# Shaping a nanobody for an acidic and hydrophobic helix face

This site, on a Bacteroidota protein annotated as a nuclear pore complex subunit, sets glutamates beside aliphatic and aromatic side chains. A binder must cover the nonpolar surface without burying unpaired charge.

Target, possibly a single domain: MLLCKKILPTKNTPELVLNPDGVIVIKGRSISGEVKGLPPQVDAWLEEYLSDPAESTIIEIRLEYIGGFSSGYYVEIVKKIKTVLLKGKKLIINWYYEEGDEDILEKGECFSIYLDLPFNFVMIKDPSLHKKL

Starting nanobody: QVQLVESGGGLVQPGGSLRLSCAASGITLSKYLSGWYRQAPGKQRELVARSGLYPITYYADSVKGRFTISRDNDKSTVYLQMNSLKPEDTAVYYCNIKRFPRSTFEIEDSWGQGTQVTVSS

This is the structural model for those sequences.
Amino acid sequence: MLLCKKILPTKNTPELVLNPDGVIVIKGRSISGEVKGLPPQVDAWLEEYLSDPAESTIIEIRLEYIGGFSSGYYVEIVKKIKTVLLKGKKLIINWYYEEGDEDILEKGECFSIYLDLPFNFVMIKDPSLHKKL
Amino acid sequence: QVQLVESGGGLVQPGGSLRLSCAASGITLSKYLSGWYRQAPGKQRELVARSGLYPITYYADSVKGRFTISRDNDKSTVYLQMNSLKPEDTAVYYCNIKRFPRSTFEIEDSWGQGTQVTVSS
Repeated sequence: MLLCKKILPTKNTPELVLNPDGVIVIKGRSISGEVKGLPPQVDAWLEEYLSDPAESTIIEIRLEYIGGFSSGYYVEIVKKIKTVLLKGKKLIINWYYEEGDEDILEKGECFSIYLDLPFNFVMIKDPSLHKKL
Repeated sequence: QVQLVESGGGLVQPGGSLRLSCAASGITLSKYLSGWYRQAPGKQRELVARSGLYPITYYADSVKGRFTISRDNDKSTVYLQMNSLKPEDTAVYYCNIKRFPRSTFEIEDSWGQGTQVTVSS
């Protein structure tokens, strides 16, 4: 039985939640330097999941910042999960961006084009932005 | 190597129209984000319009309803239709293509040389 795996966030790395029911969450900030491959624990989890994936896999991506070569790490994760389509399973990619954050929106659009996968781009309104002024 | 050549700028009276074209060579346009920026004298370059993934299209507030970005992927050309032009639209307009190379996974901009638009009575 594949178990849920949660990688806690740090100042420079996002939270990663890997659910065997097919909900995968990437949330936070990614400031890490060069990434040469998936960490062994994430790679191992994905290999087992992808051997018998859920009927629907949903990737929730809410990154406040993504810089340098750390983009490649997330491209690699989504690319591996894309193989669920080869097994006839469903894949949904939700890319969240705050209202006005054109940099995060542009990054998500670039990922979608590069991976040849449609993403759902979900705007988050931040009511606190206007109240503090 | 990407080459961007803008055309269609010029002098026009307030209320007039211009259509800018940007011929992009060396790329498959459908694999890139494209857009138009402008820079008025003494000001920083600002994003005017960006053709994102359908249905996402960005327009600066100052041009909404007046400007329309479009593209023809078969001709590798990005267009900016500018209607109801105002003196404050006077600027050099730049075509932009955003690239996402796998070697860096950082967005890299390619720019044209710009075309002057002058709105004057």

Nothing here has been assayed; structures and binding effects alike are a model's predictions. Numbering is sequential along each chain, not by an antibody scheme. Each design is built on and compared with the reference, the best so far, initially the starting nanobody.

## L33F + F100Y + S103G

Binder Leu33 lies against target Glu106, Glu109 and Ile113, Phe100 against target Lys107, Cys110, Phe111 and Tyr114, and Ser103 grazes target Phe69. The design is predicted to bind much worse. No reliable pose emerges, so contacts cannot identify the cause.

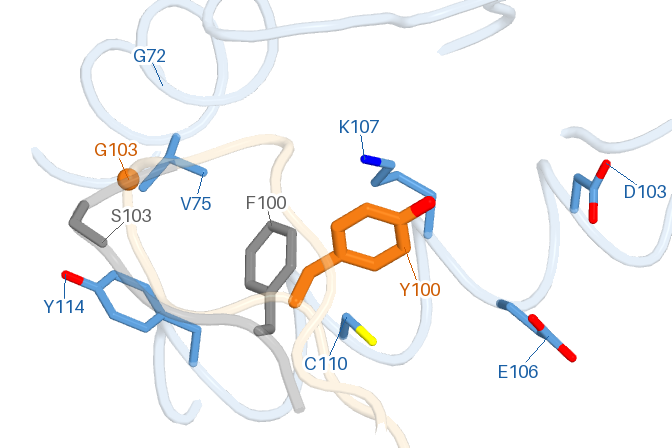
F100Y and S103G overlaid on the reference pose, old side chains gray and new orange, with target residues including Lys107, Cys110 and Tyr114 blue. Each close-up shows one of several predicted models, with close polar atoms joined by dashes; the description keeps to bonds found in a majority of the models.

## S103V + T104W

Binder Thr104 rests on target Phe69, which Ser103 only brushes. Computed binding goes down. Trp104 still meets target Phe69, but Val103 finds no steady partner and binder Phe105 loses its backbone hydrogen bond to target Ser71, suggesting that the added bulk unsettles CDR3.

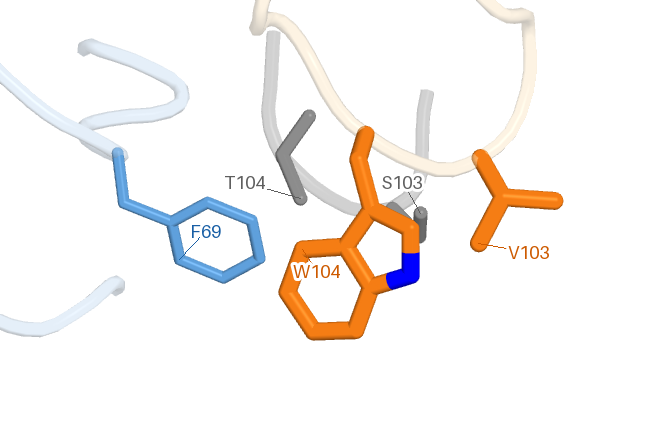
S103V and T104W beside target Phe69.

## L53I + K98N

Binder Leu53 touches target Glu109, Ile113 and Phe121, with a backbone hydrogen bond to the glutamate, while Lys98 forms a salt bridge with target Glu106. The design is predicted to bind far more weakly. Its placement is uncertain; losing the charge pair is a plausible cause, though not isolated.

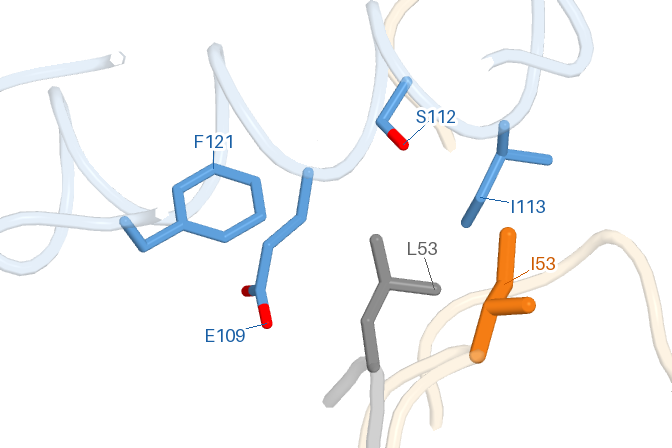
L53I overlaid on the reference pose, near target Glu109, Ile113 and Phe121.

## G52V + Y58R + D109S

In CDR2, Gly52 skims target Glu109 and Tyr58 skims target Glu102; binder Asp109 has no steady contact. Computed binding goes up, and this becomes the reference. Val52 packs against target Glu109 and Ile113, while Arg58 meets target Leu105 and pairs with Glu109. Binder Leu53 moves onto target Asp116, Leu117 and Pro118. Fuller packing and a more positive binder probably suit this acidic helix, though the contributions cannot be separated.

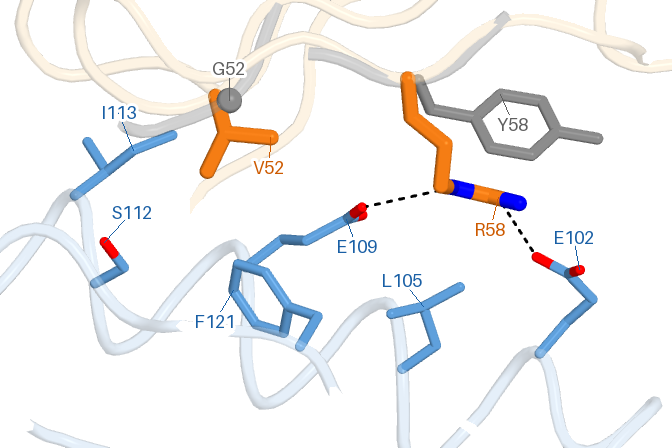
G52V and Y58R near target Leu105, Glu109 and Ile113, with the old binder overlaid on the new pose.

## Y32F + F100L + E106A

Binder Tyr32 grazes target Ile113, Phe100 contacts target Lys107, Cys110 and Phe111, and binder Glu106 hydrogen-bonds to the backbone of target Gly68. Computed binding is essentially unchanged, so the reference stands. Leu100 keeps only target Phe111, and Ala106 gives up the hydrogen bond. Either those lost contacts matter little or the changes offset one another.

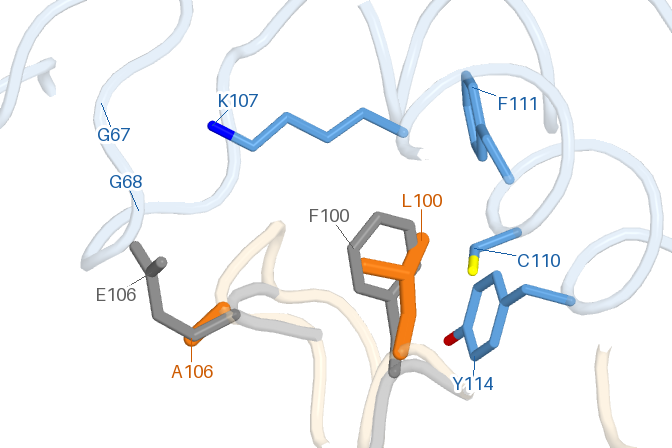
F100L and E106A near target Gly68, Lys107, Cys110 and Phe111.

## K98V + F100R

Binder Lys98 pairs with target Glu106, and Phe100 covers target Lys107, Cys110 and Phe111. Computed binding drops sharply, with no dependable pose. Removing a positive charge from beside an acid and adding one near a lysine could both be costly.

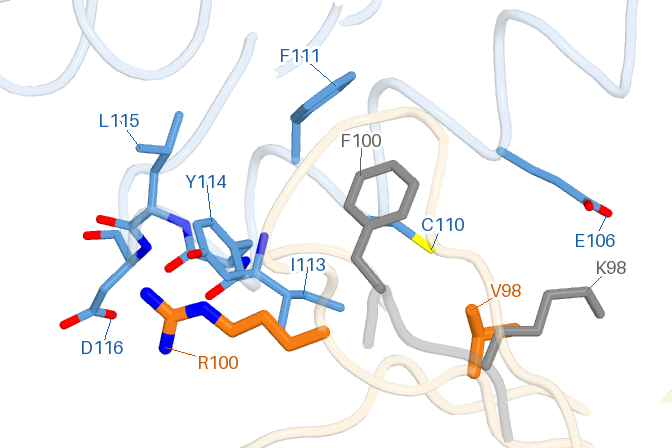
K98V and F100R overlaid on the reference pose, near target Glu106, Cys110, Phe111 and Tyr114.

## Y32I + I56L

Binder Tyr32 lightly touches target Ile113, and Ile56 sits on target Pro118. This design is predicted to bind worse. Ile32 stays peripheral, while Leu56 switches to target Phe121. That exchange of nonpolar partners does not clearly explain the loss.

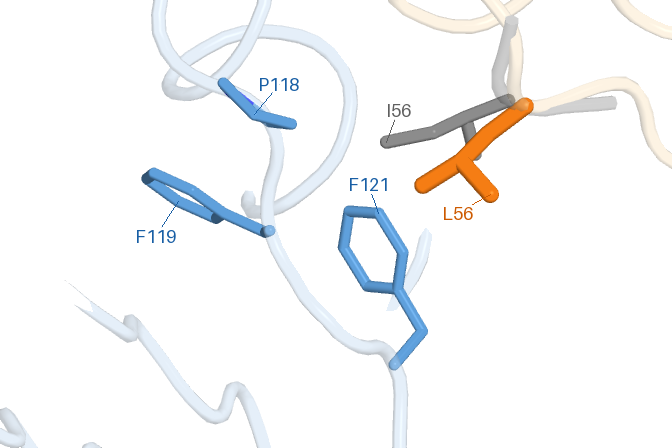
I56L beside target Pro118, Phe119 and Phe121.

## L53V + R58V

Binder Leu53 covers the target loop from Asp116 to Pro118, and Arg58 engages target Leu105 and Glu109. With two valines, the nanobody is predicted to bind more weakly. Val53 has no steady contact and Val58 scarcely reaches target Glu109. Shorter reach and the missing salt bridge are likely reasons.

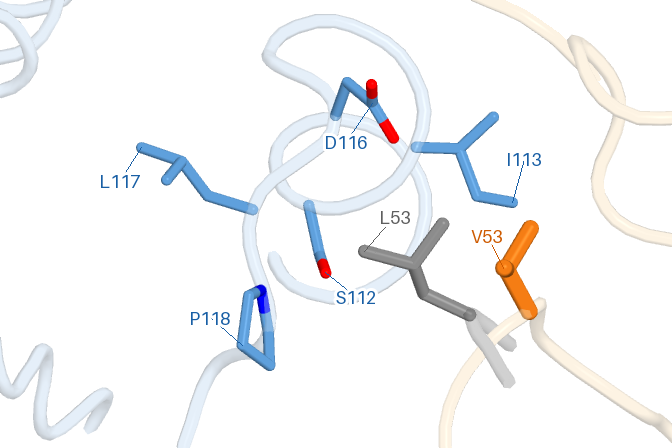
L53V near target Asp116, Leu117 and Pro118.

## L33Y + V52Y

Binder Leu33 and Val52 both meet target Glu109 and Ile113, with Leu33 also on target Cys110. Computed binding goes down steeply. Tyr33 and Tyr52 hydrogen-bond to target Glu106 and Glu109 respectively, but binder Leu53 leaves the target loop. The rings may be too large for close seating, outweighing their new bonds.

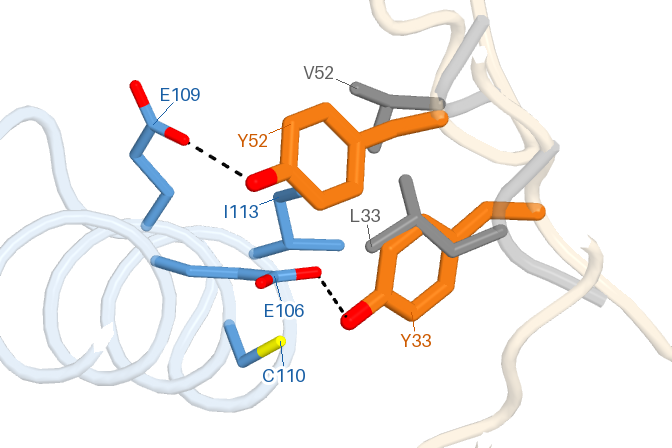
L33Y and V52Y near target Glu106, Glu109, Cys110 and Ile113, with the old binder overlaid on the new pose.

## R50P + F105Y

Binder Arg50 bridges target Glu102, Glu106 and Glu109; Phe105 nestles among target Ser71, Gly72, Val75, Phe111 and Tyr114. The design is predicted to bind worse. The pose shifts, Pro50 holds no steady contact, and Tyr105 hydrogen-bonds to target Glu76 but leaves both aromatic partners. That bond probably cannot repay the lost salt bridges and ring packing.

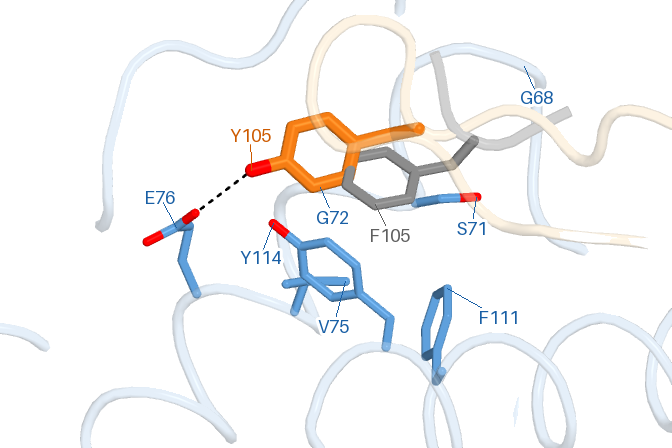
F105Y near target Ser71, Val75, Glu76, Phe111 and Tyr114.

## L33F + F100L + F105P

Binder Leu33 and Phe100 share target Cys110, while Phe105 reaches target Val75, Phe111 and Tyr114. Much weaker binding is predicted, and no reliable pose is found. F100L appeared earlier in a neutral combination, so suspicion leans toward crowding by Phe33 or the loss of the ring at binder position 105.

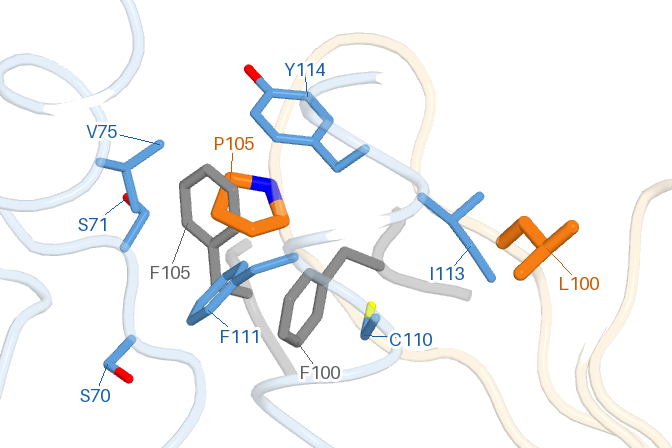
F100L and F105P near target Val75, Cys110, Phe111 and Tyr114.

## Y32W + E106G

Binder Tyr32 brushes target Ile113, and binder Glu106 hydrogen-bonds to the backbone of target Gly68. The design is predicted to bind more tightly and becomes the reference. Trp32 remains marginal and Gly106 has no steady contact, but binder Phe100 gains target Phe69, Ser70 and Val75 while releasing Lys107. Glycine may let CDR3 resettle, although a contribution from tryptophan cannot be excluded.

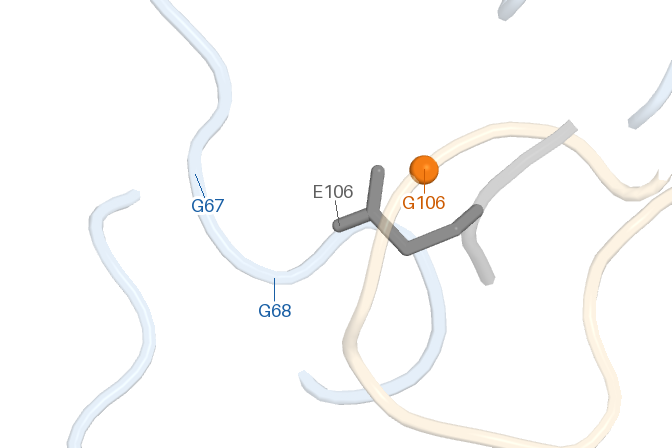
E106G beside target Gly67 and Gly68.

## L33T + R58F

Binder Leu33 packs against target Glu109, Cys110 and Ile113; Arg58 touches target Leu105 and pairs with Glu109. Computed binding falls a long way. With no trustworthy pose, reduced nonpolar packing and the lost positive charge are only candidate explanations.

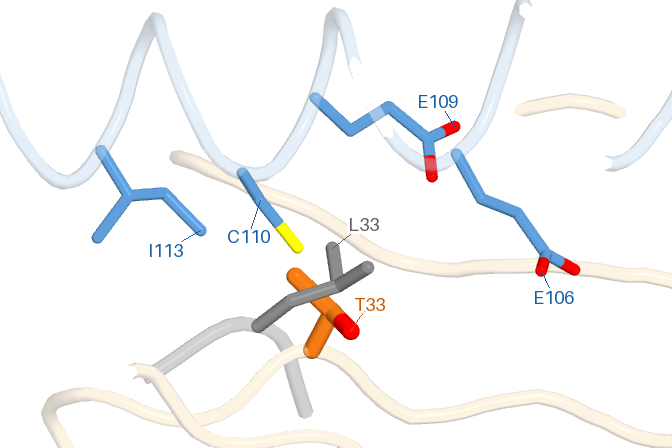
L33T near target Glu106, Glu109, Cys110 and Ile113.

## F100Y + R102P

Binder Phe100 now contacts target Phe69, Ser70, Val75, Phe111 and Tyr114, while Arg102 lacks a steady partner. The design is predicted to bind better and takes over as the reference. Tyr100 lies against target Ile66, Ser70, Lys107, Cys110 and Phe111, and Pro102 against target Ser71 and Tyr114. Binder Pro101 gains a backbone hydrogen bond to target Ser70. The new proline may stabilize a loop shape that accommodates tyrosine. F100Y also featured in a much weaker design, so context probably matters.

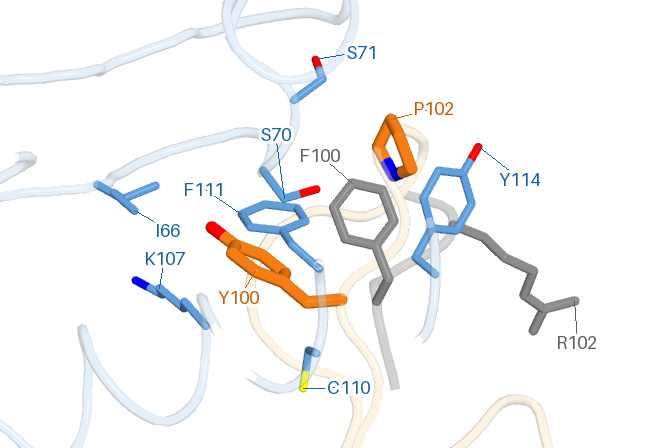
F100Y and R102P among target Ile66, Ser70, Ser71, Phe111 and Tyr114.

## W32Y + S34A + G106E

Binder Trp32 grazes target Ile113, Gly106 grazes target Gly68, and Ser34 has no steady contact. Computed binding goes down. None of the replacements engages the target firmly, and binder Tyr100 trades target Ile66 and Ser70 for Phe69. This fits an indirect benefit from Y32W + E106G, although S34A clouds the comparison.

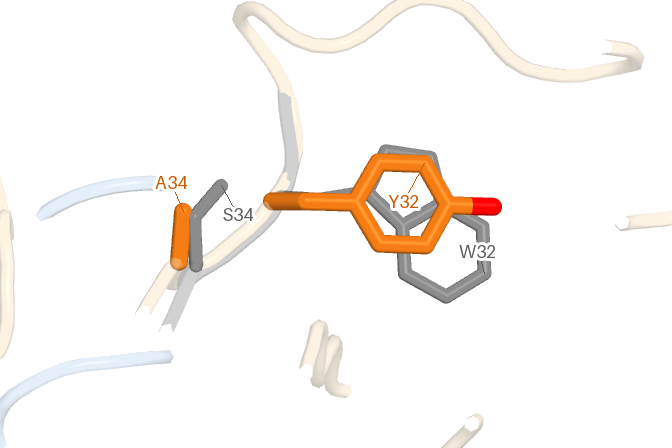
W32Y and S34A, with no target residue close enough to draw.

## Y100R + I107L

Binder Tyr100 spans target Ile66, Ser70, Lys107, Cys110 and Phe111, and Ile107 rests on target Lys107. The design is predicted to bind far worse. Arg100 turns to target Phe69, Tyr114 and the Ser70 backbone. Leu107 broadens its contacts, but binder Pro101 loses target Ser70 and Tyr114, and Pro102 loses target Ser71. A charge in this largely nonpolar patch may disrupt the loop, though neither change is tested alone.

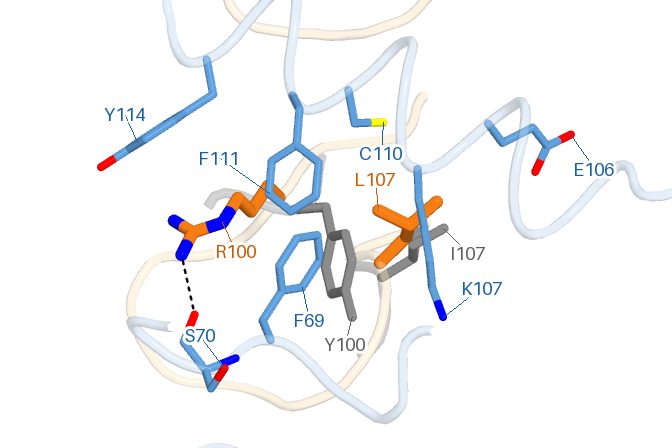
Y100R and I107L near target Phe69, Ser70, Lys107 and Tyr114.

## The resulting nanobody

The best design carries Y32W + G52V + Y58R + F100Y + R102P + E106G + D109S. It is predicted to bind far better than the start, with a confidently modelled interface.

Final sequence: QVQLVESGGGLVQPGGSLRLSCAASGITLSKWLSGWYRQAPGKQRELVARSVLYPITRYADSVKGRFTISRDNDKSTVYLQMNSLKPEDTAVYYCNIKRYPPSTFGIESSWGQGTQVTVSS

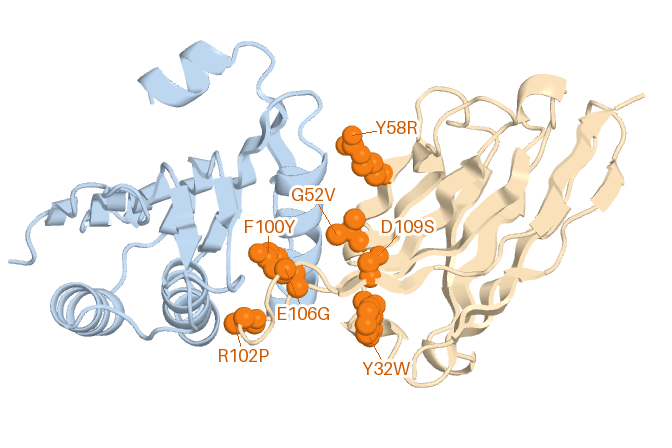
The whole final complex, target pale blue and binder pale orange, with side chains that differ from the start as orange spheres.

## What this target wants from a binder

The predictions favor positive charge facing the acidic helix. Binder Arg50 pairs with target Glu102, Glu106 and Glu109, while Lys98 and framework Tyr37 also engage target Glu106. Binder Arg58 rests on target Leu105, though its earlier salt bridge is absent from the final model. Every design removing one of these three charges is predicted to bind worse.

Nearby, they favor modest aliphatic side chains: binder Leu33 and Val52 over target Ile113, and Leu53 and Ile56 at target Pro118. In CDR3, they favor an uncharged, largely nonpolar residue at 100 against target Phe111, with Phe105 kept. The best loop combines Tyr100, Pro101, Pro102 and Gly106, and hydrogen-bonds through its backbone to target Ser70.

The predictions discourage aromatic rings at binder position 33, arginine at 100, and isoleucine or valine at 53. Because every design combines changes, these preferences are inferences from recurring patterns, and none is an isolated effect.